The target is a single-stranded DNA-binding protein from Kickxellaceae: MGNVGNDPEEVTFNSGKKIVTFPLATSRRYKDPEGNIVEQTYWHKIRIGGQIADSALNIVKKGCLVQVEGSIRYDNFTNKDGIDVHRTSIVADKYQIHAFAKRKENNSEEQAGAAEE

The starting design is a minibinder of 71 residues: DSYYARLRIYFFPTKDEDGNEIYVLIINIEDKDGNFYSFTIYFDKDGKPFLAVTFSQDKDGNASVKEYNLQ

In silico complex, binder last:
Amino acid sequence: MGNVGNDPEEVTFNSGKKIVTFPLATSRRYKDPEGNIVEQTYWHKIRIGGQIADSALNIVKKGCLVQVEGSIRYDNFTNKDGIDVHRTSIVADKYQIHAFAKRKENNSEEQAGAAEE
Amino acid sequence: DSYYARLRIYFFPTKDEDGNEIYVLIINIEDKDGNFYSFTIYFDKDGKPFLAVTFSQDKDGNASVKEYNLQ
Repeated sequence: MGNVGNDPEEVTFNSGKKIVTFPLATSRRYKDPEGNIVEQTYWHKIRIGGQIADSALNIVKKGCLVQVEGSIRYDNFTNKDGIDVHRTSIVADKYQIHAFAKRKENNSEEQAGAAEE
Repeated sequence: DSYYARLRIYFFPTKDEDGNEIYVLIINIEDKDGNFYSFTIYFDKDGKPFLAVTFSQDKDGNASVKEYNLQ
């Protein structure tokens, strides 16, 4: 669970297969030995395919709080320059939106069907 | 045939964009047909709810998200 770093991008493979990808930032908080609160941010590459990809492309936005469930994928290959590449991604079979991007007037005011006051 | 839903509940402190302490309640429900629902409620430091977000996705991948100001 974390915040989306950039709007999603669609990627088409040579096979014609399409995925939606975006960076996701997760954080952890802990006390150091001196009692200070430390926060660390980790970046993950998210890949979404199949039936849910089109909705993710349209609904996921930079800054959204998103949860994903899936598998870690490791890709190891040598690129065209002869450099060994080690790539880690999360292949998600589920995603969910827990918040829109902060600081913006939310779409819920335009769609206020069940707002409580 | 049995009726059941997979239920997961998360409740945790976090900070808003301005660094203010807030709390998040998330209720995730997946029914036997593969429909998925997520309800998220945000509380301020005093426990007052101020924002709700609903997310749903049916078994065919159709999704909806809505946000409600509770103040």

The site centers on the target's strand residues K94 to A99, with Q67 and E69 on another strand, I52, S55 and I59 in a helix, and Q51, F100 and K102 in loops. The binder meets it mainly with side chains from five strands. All structures and binding outcomes here are computer predictions, not measurements.

Each step makes one substitution in the binder and is compared with the current lead, the best design up to that point.

What happens when N28->E places an acid on the binder's second strand?

Result: The modelled interaction gets much stronger. N28 forms a hydrogen bond with target Q96, whereas E28 bonds to both Q96 and Q67 and also rests against Q96. The longer side chain probably reaches both glutamine amides well enough to outweigh the like charge of target E69 nearby. E28 is carried forward in the current lead.

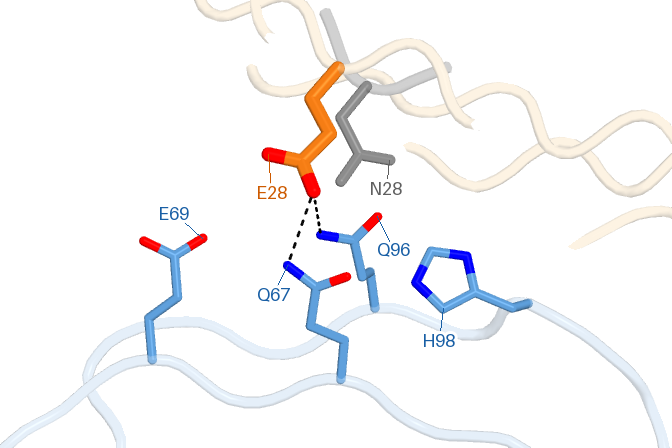
N28->E beside target Q67, E69, Q96 and H98, with the old side chain in gray, the new one in orange and target residues in blue. Only one of the repeated predictions is pictured each time, with dashes for its possible hydrogen bonds; the text follows the consensus of the predictions, so the two can differ.

How does the design respond to F36->T on its third strand?

Result: This is expected to hurt. The phenylalanine ring lies against target Q96, but threonine makes no lasting contact, probably because it is too short to cover that surface. F36 stays.

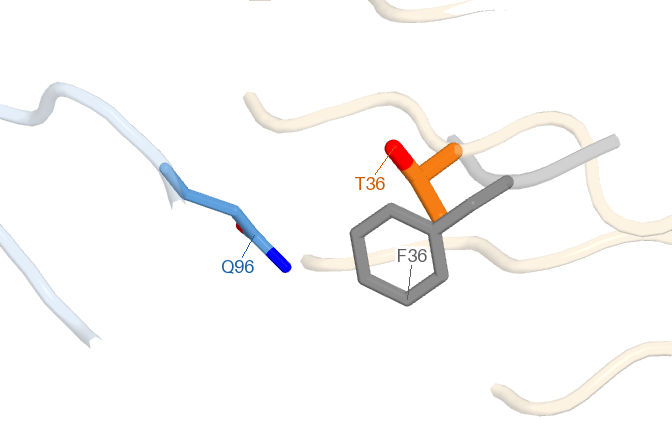
F36->T with target Q96.

What does K59->L do in a binder loop?

Result: Predicted binding weakens sharply. The lysine only grazes target Q51, yet with leucine the binder has no reliable placement on the target. So faint a contact does not explain the loss, and the substitution is dropped.

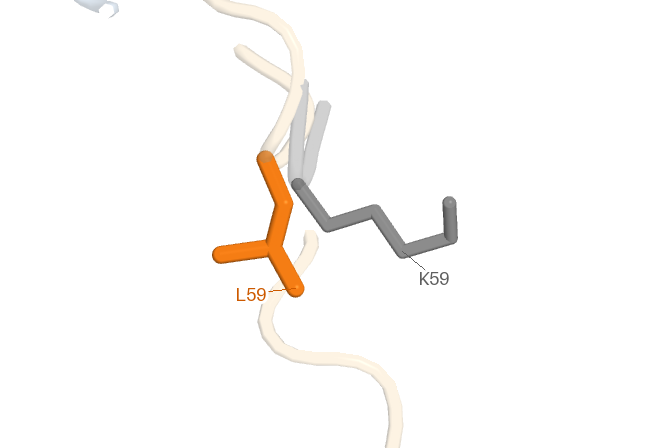
K59->L, with no target residue near enough to be drawn.

What follows from E67->T on the binder's fifth strand?

Result: The modelled interaction is about as strong as before. Glutamate lies against target F100, while the threonine variant instead makes a backbone-to-backbone hydrogen bond with S108 in the target's tail. One contact may offset the other, and the current lead keeps E67.

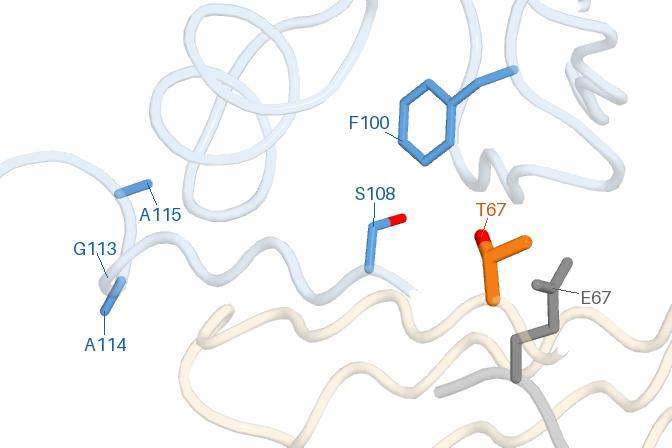
E67->T with target F100, S108 and G113 to A115.

How does the neighboring binder position take K66->Y?

Result: Little change in binding is expected. Lysine just brushes target E117, and tyrosine settles against target A114. Both lie at the end of a tail that is probably flexible, where a contact may be worth little. K66 is retained.

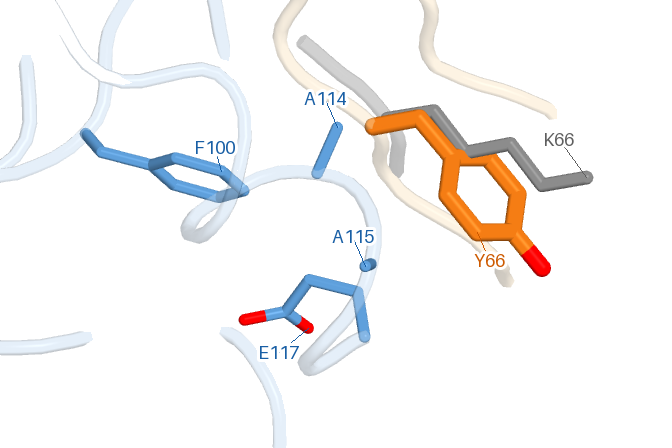
K66->Y with target F100, A114, A115 and E117.

What is the effect of G61->T on the binder's fifth strand?

Result: The substitution is expected to hurt badly. The glycine backbone forms a hydrogen bond with S55 in the target's helix, and the threonine variant finds no dependable binding position. Glycine permits close approaches and unusual backbone angles, either of which a branched side chain could prevent. G61 stays.

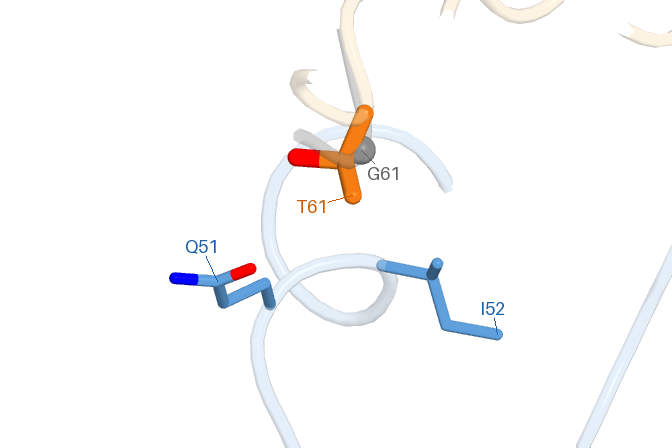
G61->T with target Q51 and I52.

What if the binder's loop receives an aromatic ring through K59->Y?

Result: The modelled interaction gets far weaker. Tyrosine skims target Q51 just as lysine does, so the contacts offer no explanation. Both leucine and tyrosine remove a positive charge and add a more hydrophobic group, which may matter to this loop. The current lead keeps K59.

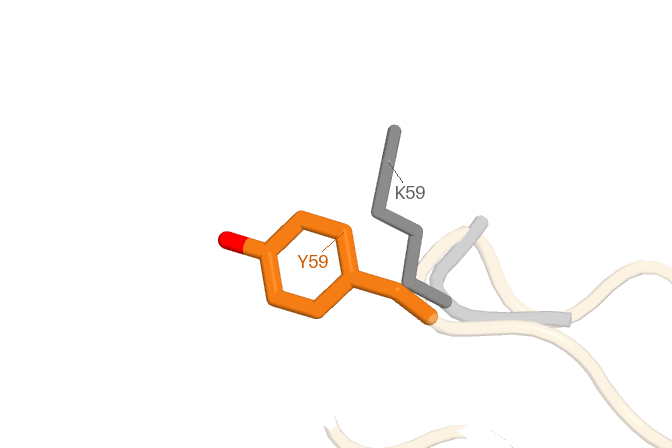
K59->Y, with no target residue within drawing range.

How does F55->N play out on the binder's fourth strand?

Result: A large loss of binding is predicted. F55 spreads across target Y95, Q96 and I97, and with asparagine no convincing complex emerges. A small polar amide likely cannot replace the broad nonpolar surface that the ring lays over the target's strand. F55 is kept.

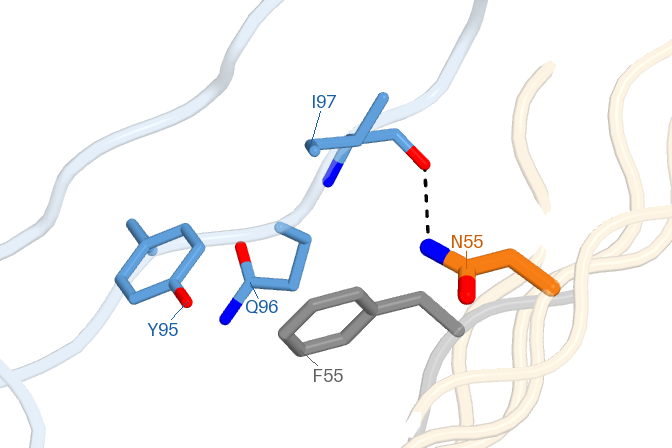
F55->N with target Y95, Q96 and I97.

What comes of E30->W on the binder's second strand?

Result: The modelled interaction weakens greatly. E30 forms a salt bridge with target K94, while the tryptophan variant cannot be placed with confidence. The lost charge pairing, the added bulk or both could be responsible. E30 remains.

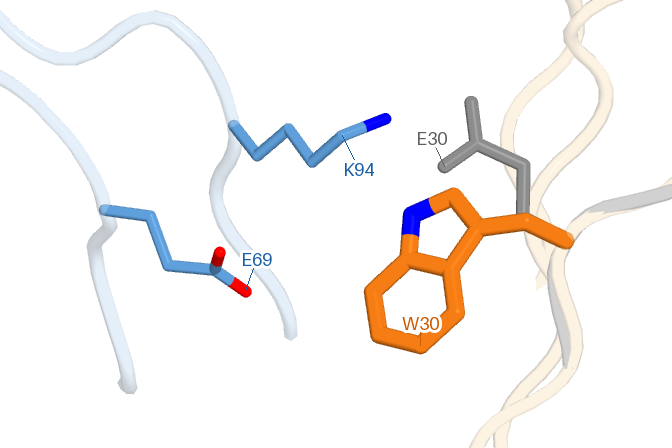
E30->W, with the variant overlaid on the earlier design's pose, near target E69 and K94.

What does R6->N change on the binder's first strand?

Result: It is expected neither to help nor to hurt. R6 sits near the like charge of target K94, and asparagine makes no consistent contact. However, binder R8 now lies near K94, so the repulsion may simply have moved. The current lead keeps R6.

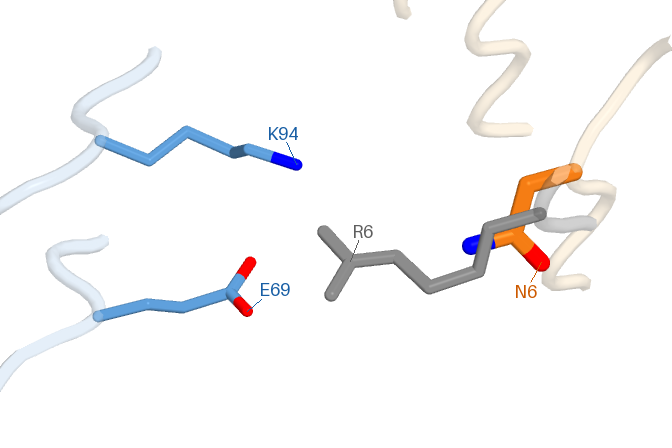
R6->N with target E69 and K94.

How does the design fare with V65->A on its fifth strand?

Result: The modelled interaction gets stronger. Valine touches target I59, I97 and F100, and alanine keeps only F100, but binder V53 gains contact with I97 and F100. The smaller side chain seems to let the neighboring strand settle onto this hydrophobic patch, a reminder to look beyond the substituted residue. A65 joins E28 in the current lead.

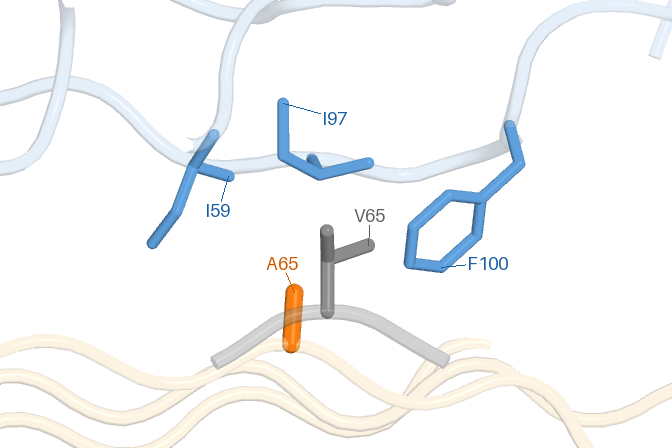
V65->A with target I59, I97 and F100.

What happens when D60->N removes a charge from a binder loop?

Result: Predicted binding holds about level. Both side chains make only glancing contact with target Q51, and binder F36 picks up a contact with target K94 without evident benefit. The acid appears dispensable, though D60 stays in the current lead.

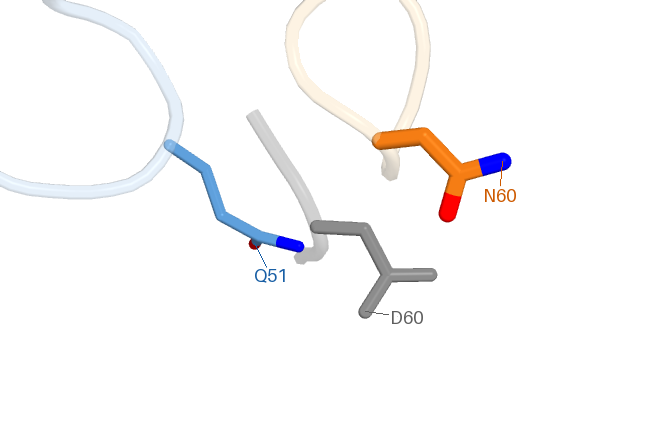
D60->N with target Q51.

How does E67->Q, from acid to amide, affect the binder's fifth strand?

Result: No real difference in binding is expected. Glutamine still lies against target F100, and it adds a hydrogen bond to that residue's backbone and a backbone-to-backbone bond with target S108. Elsewhere, binder F36 gains contact with target K94 while binder V53 loses F100. The gains and the loss may cancel, and E67 is retained.

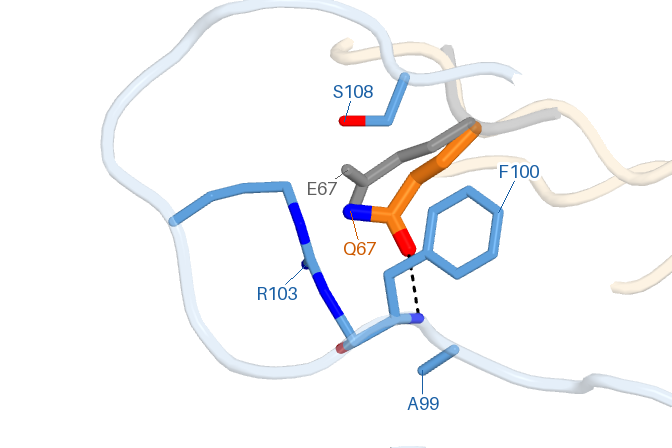
E67->Q, with the old binder overlaid on the new pose, near target A99, F100, R103 and S108.

What does the binder make of K66->R, which keeps the positive charge?

Result: The modelled interaction stays much the same. In the current lead K66 scarcely reaches target F100, and arginine does likewise. Neither appears to bear much of the interface, so K66 stays.

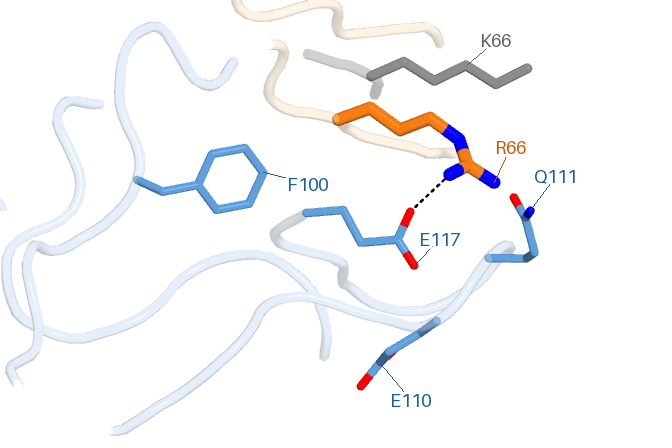
K66->R with target F100, E110, Q111 and E117.

What is the outcome of Q57->M on the binder's fourth strand?

Result: Expected binding is essentially unchanged. Glutamine rests on target I52 and forms a hydrogen bond with target S55. Methionine keeps I52, gives up the bond and reaches target Y95, and the binder shifts its position. Nonpolar contact plausibly makes up for the polar one, but Q57 is kept.

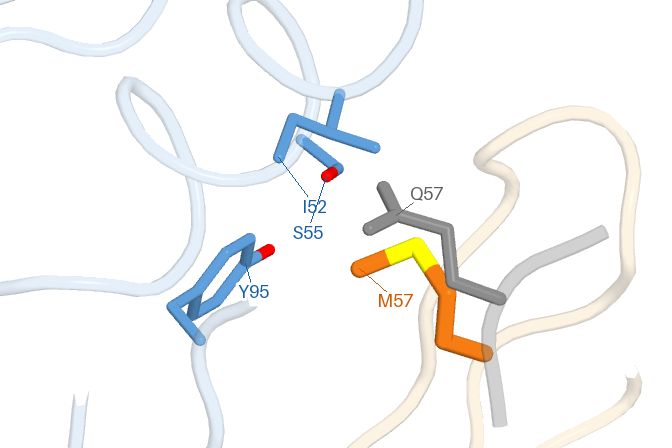
Q57->M with target I52, S55 and Y95.

What if K66->D reverses a charge on the binder's fifth strand?

Result: The modelled interaction neither strengthens nor weakens appreciably. Aspartate, like lysine, only grazes target F100. With aromatic, basic and acidic residues all tolerated, this position seems peripheral. The current lead is unchanged.

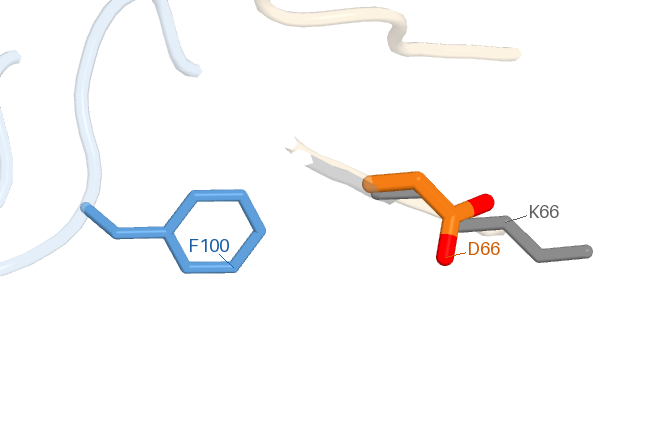
K66->D with target F100.

And what if E17->K reverses a charge in a binder loop?

Result: The effect on predicted binding is negligible. E17 lies against target K102 and forms a salt bridge with it, while lysine keeps the contact without the bridge. This pair is probably exposed to water, which screens charges and would make the bridge cheap to lose. E17 stays.

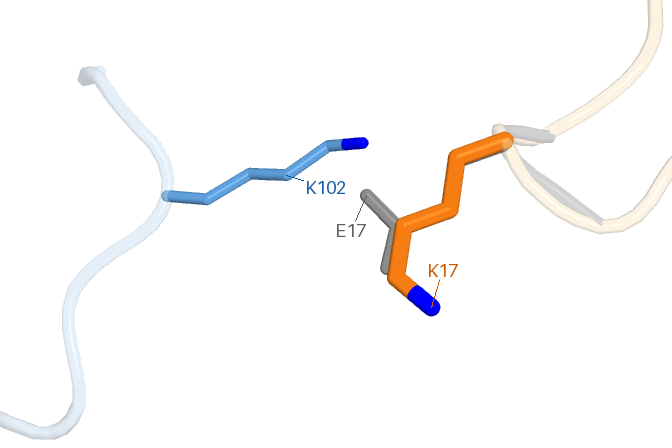
E17->K, with the old binder overlaid on the new pose, near target K102.

How does the binder's loop respond to K59->R?

Result: The modelled interaction remains about as strong. Arginine, like lysine, makes only faint contact with target Q51. Set beside leucine and tyrosine, which were tested on an earlier lead, this suggests a preference for a long, positively charged side chain, although the contacts do not show why. K59 is retained.

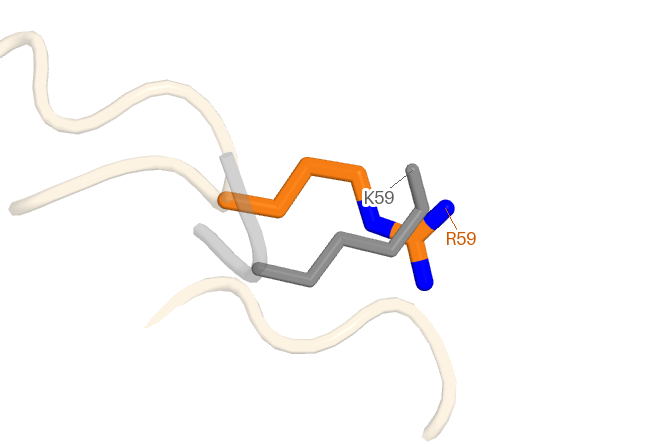
K59->R, with no target residue close enough to appear.

What does A63->F do on the binder's fifth strand?

Result: It is expected to hurt severely. Alanine lightly touches target S55, I59 and Y95, and the phenylalanine variant yields no trustworthy placement. The ring is probably too large for the space beside the target's helix, so light contact need not mean spare room. A63 stays.

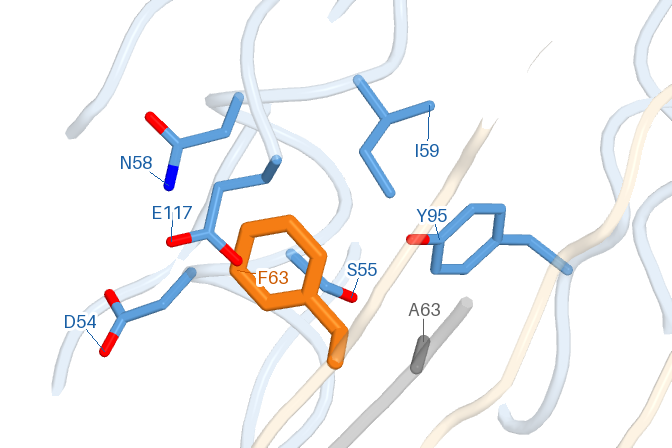
A63->F with target D54, S55, N58, I59, Y95 and E117.

The best design overall carries N28->E and V65->A, has a confidently modelled interface, and is predicted to bind far more strongly than the starting design: DSYYARLRIYFFPTKDEDGNEIYVLIIEIEDKDGNFYSFTIYFDKDGKPFLAVTFSQDKDGNASAKEYNLQ

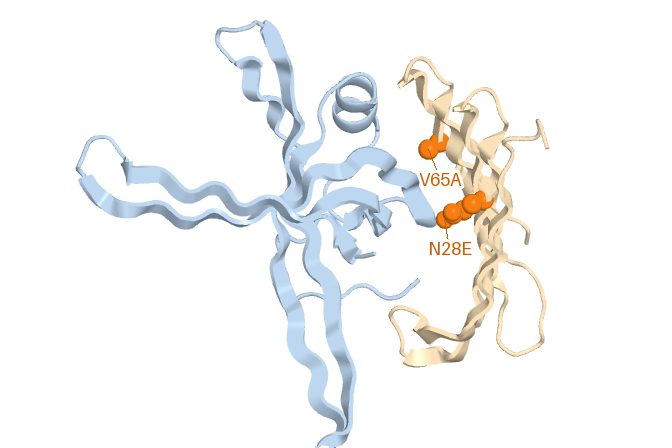
The whole final complex, with the target in pale blue, the binder in pale orange and the side chains that differ from the start as orange spheres.

Along the target's strands, the predictions favor a mix of polar partners and aromatic cover. They favor glutamate at binder position 28 to bond with target Q67 and Q96, and an acid at position 30 facing target K94. Binder F55 over target Y95 to I97, and F36 against target Q96, are preferred to the small polar residues tried. Binder T40 and Y42 also form hydrogen bonds with target H98, though their contribution is untested.

Near the target's helix and hydrophobic patch, the predictions favor small binder side chains: glycine at 61, alanine at 63, and alanine at 65, which seems to let binder V53 meet target I97 and F100. Lysine or arginine suits binder position 59, for reasons that remain unclear. Binder positions 6, 17, 57, 60, 66 and 67 accept the substitutions tried without predicted gain, even when new contacts form with the target's tail. The changes to avoid are added bulk at 61 or 63, loss of the rings at 36 or 55, a large aromatic in place of the acid at 30, and hydrophobic residues at 59.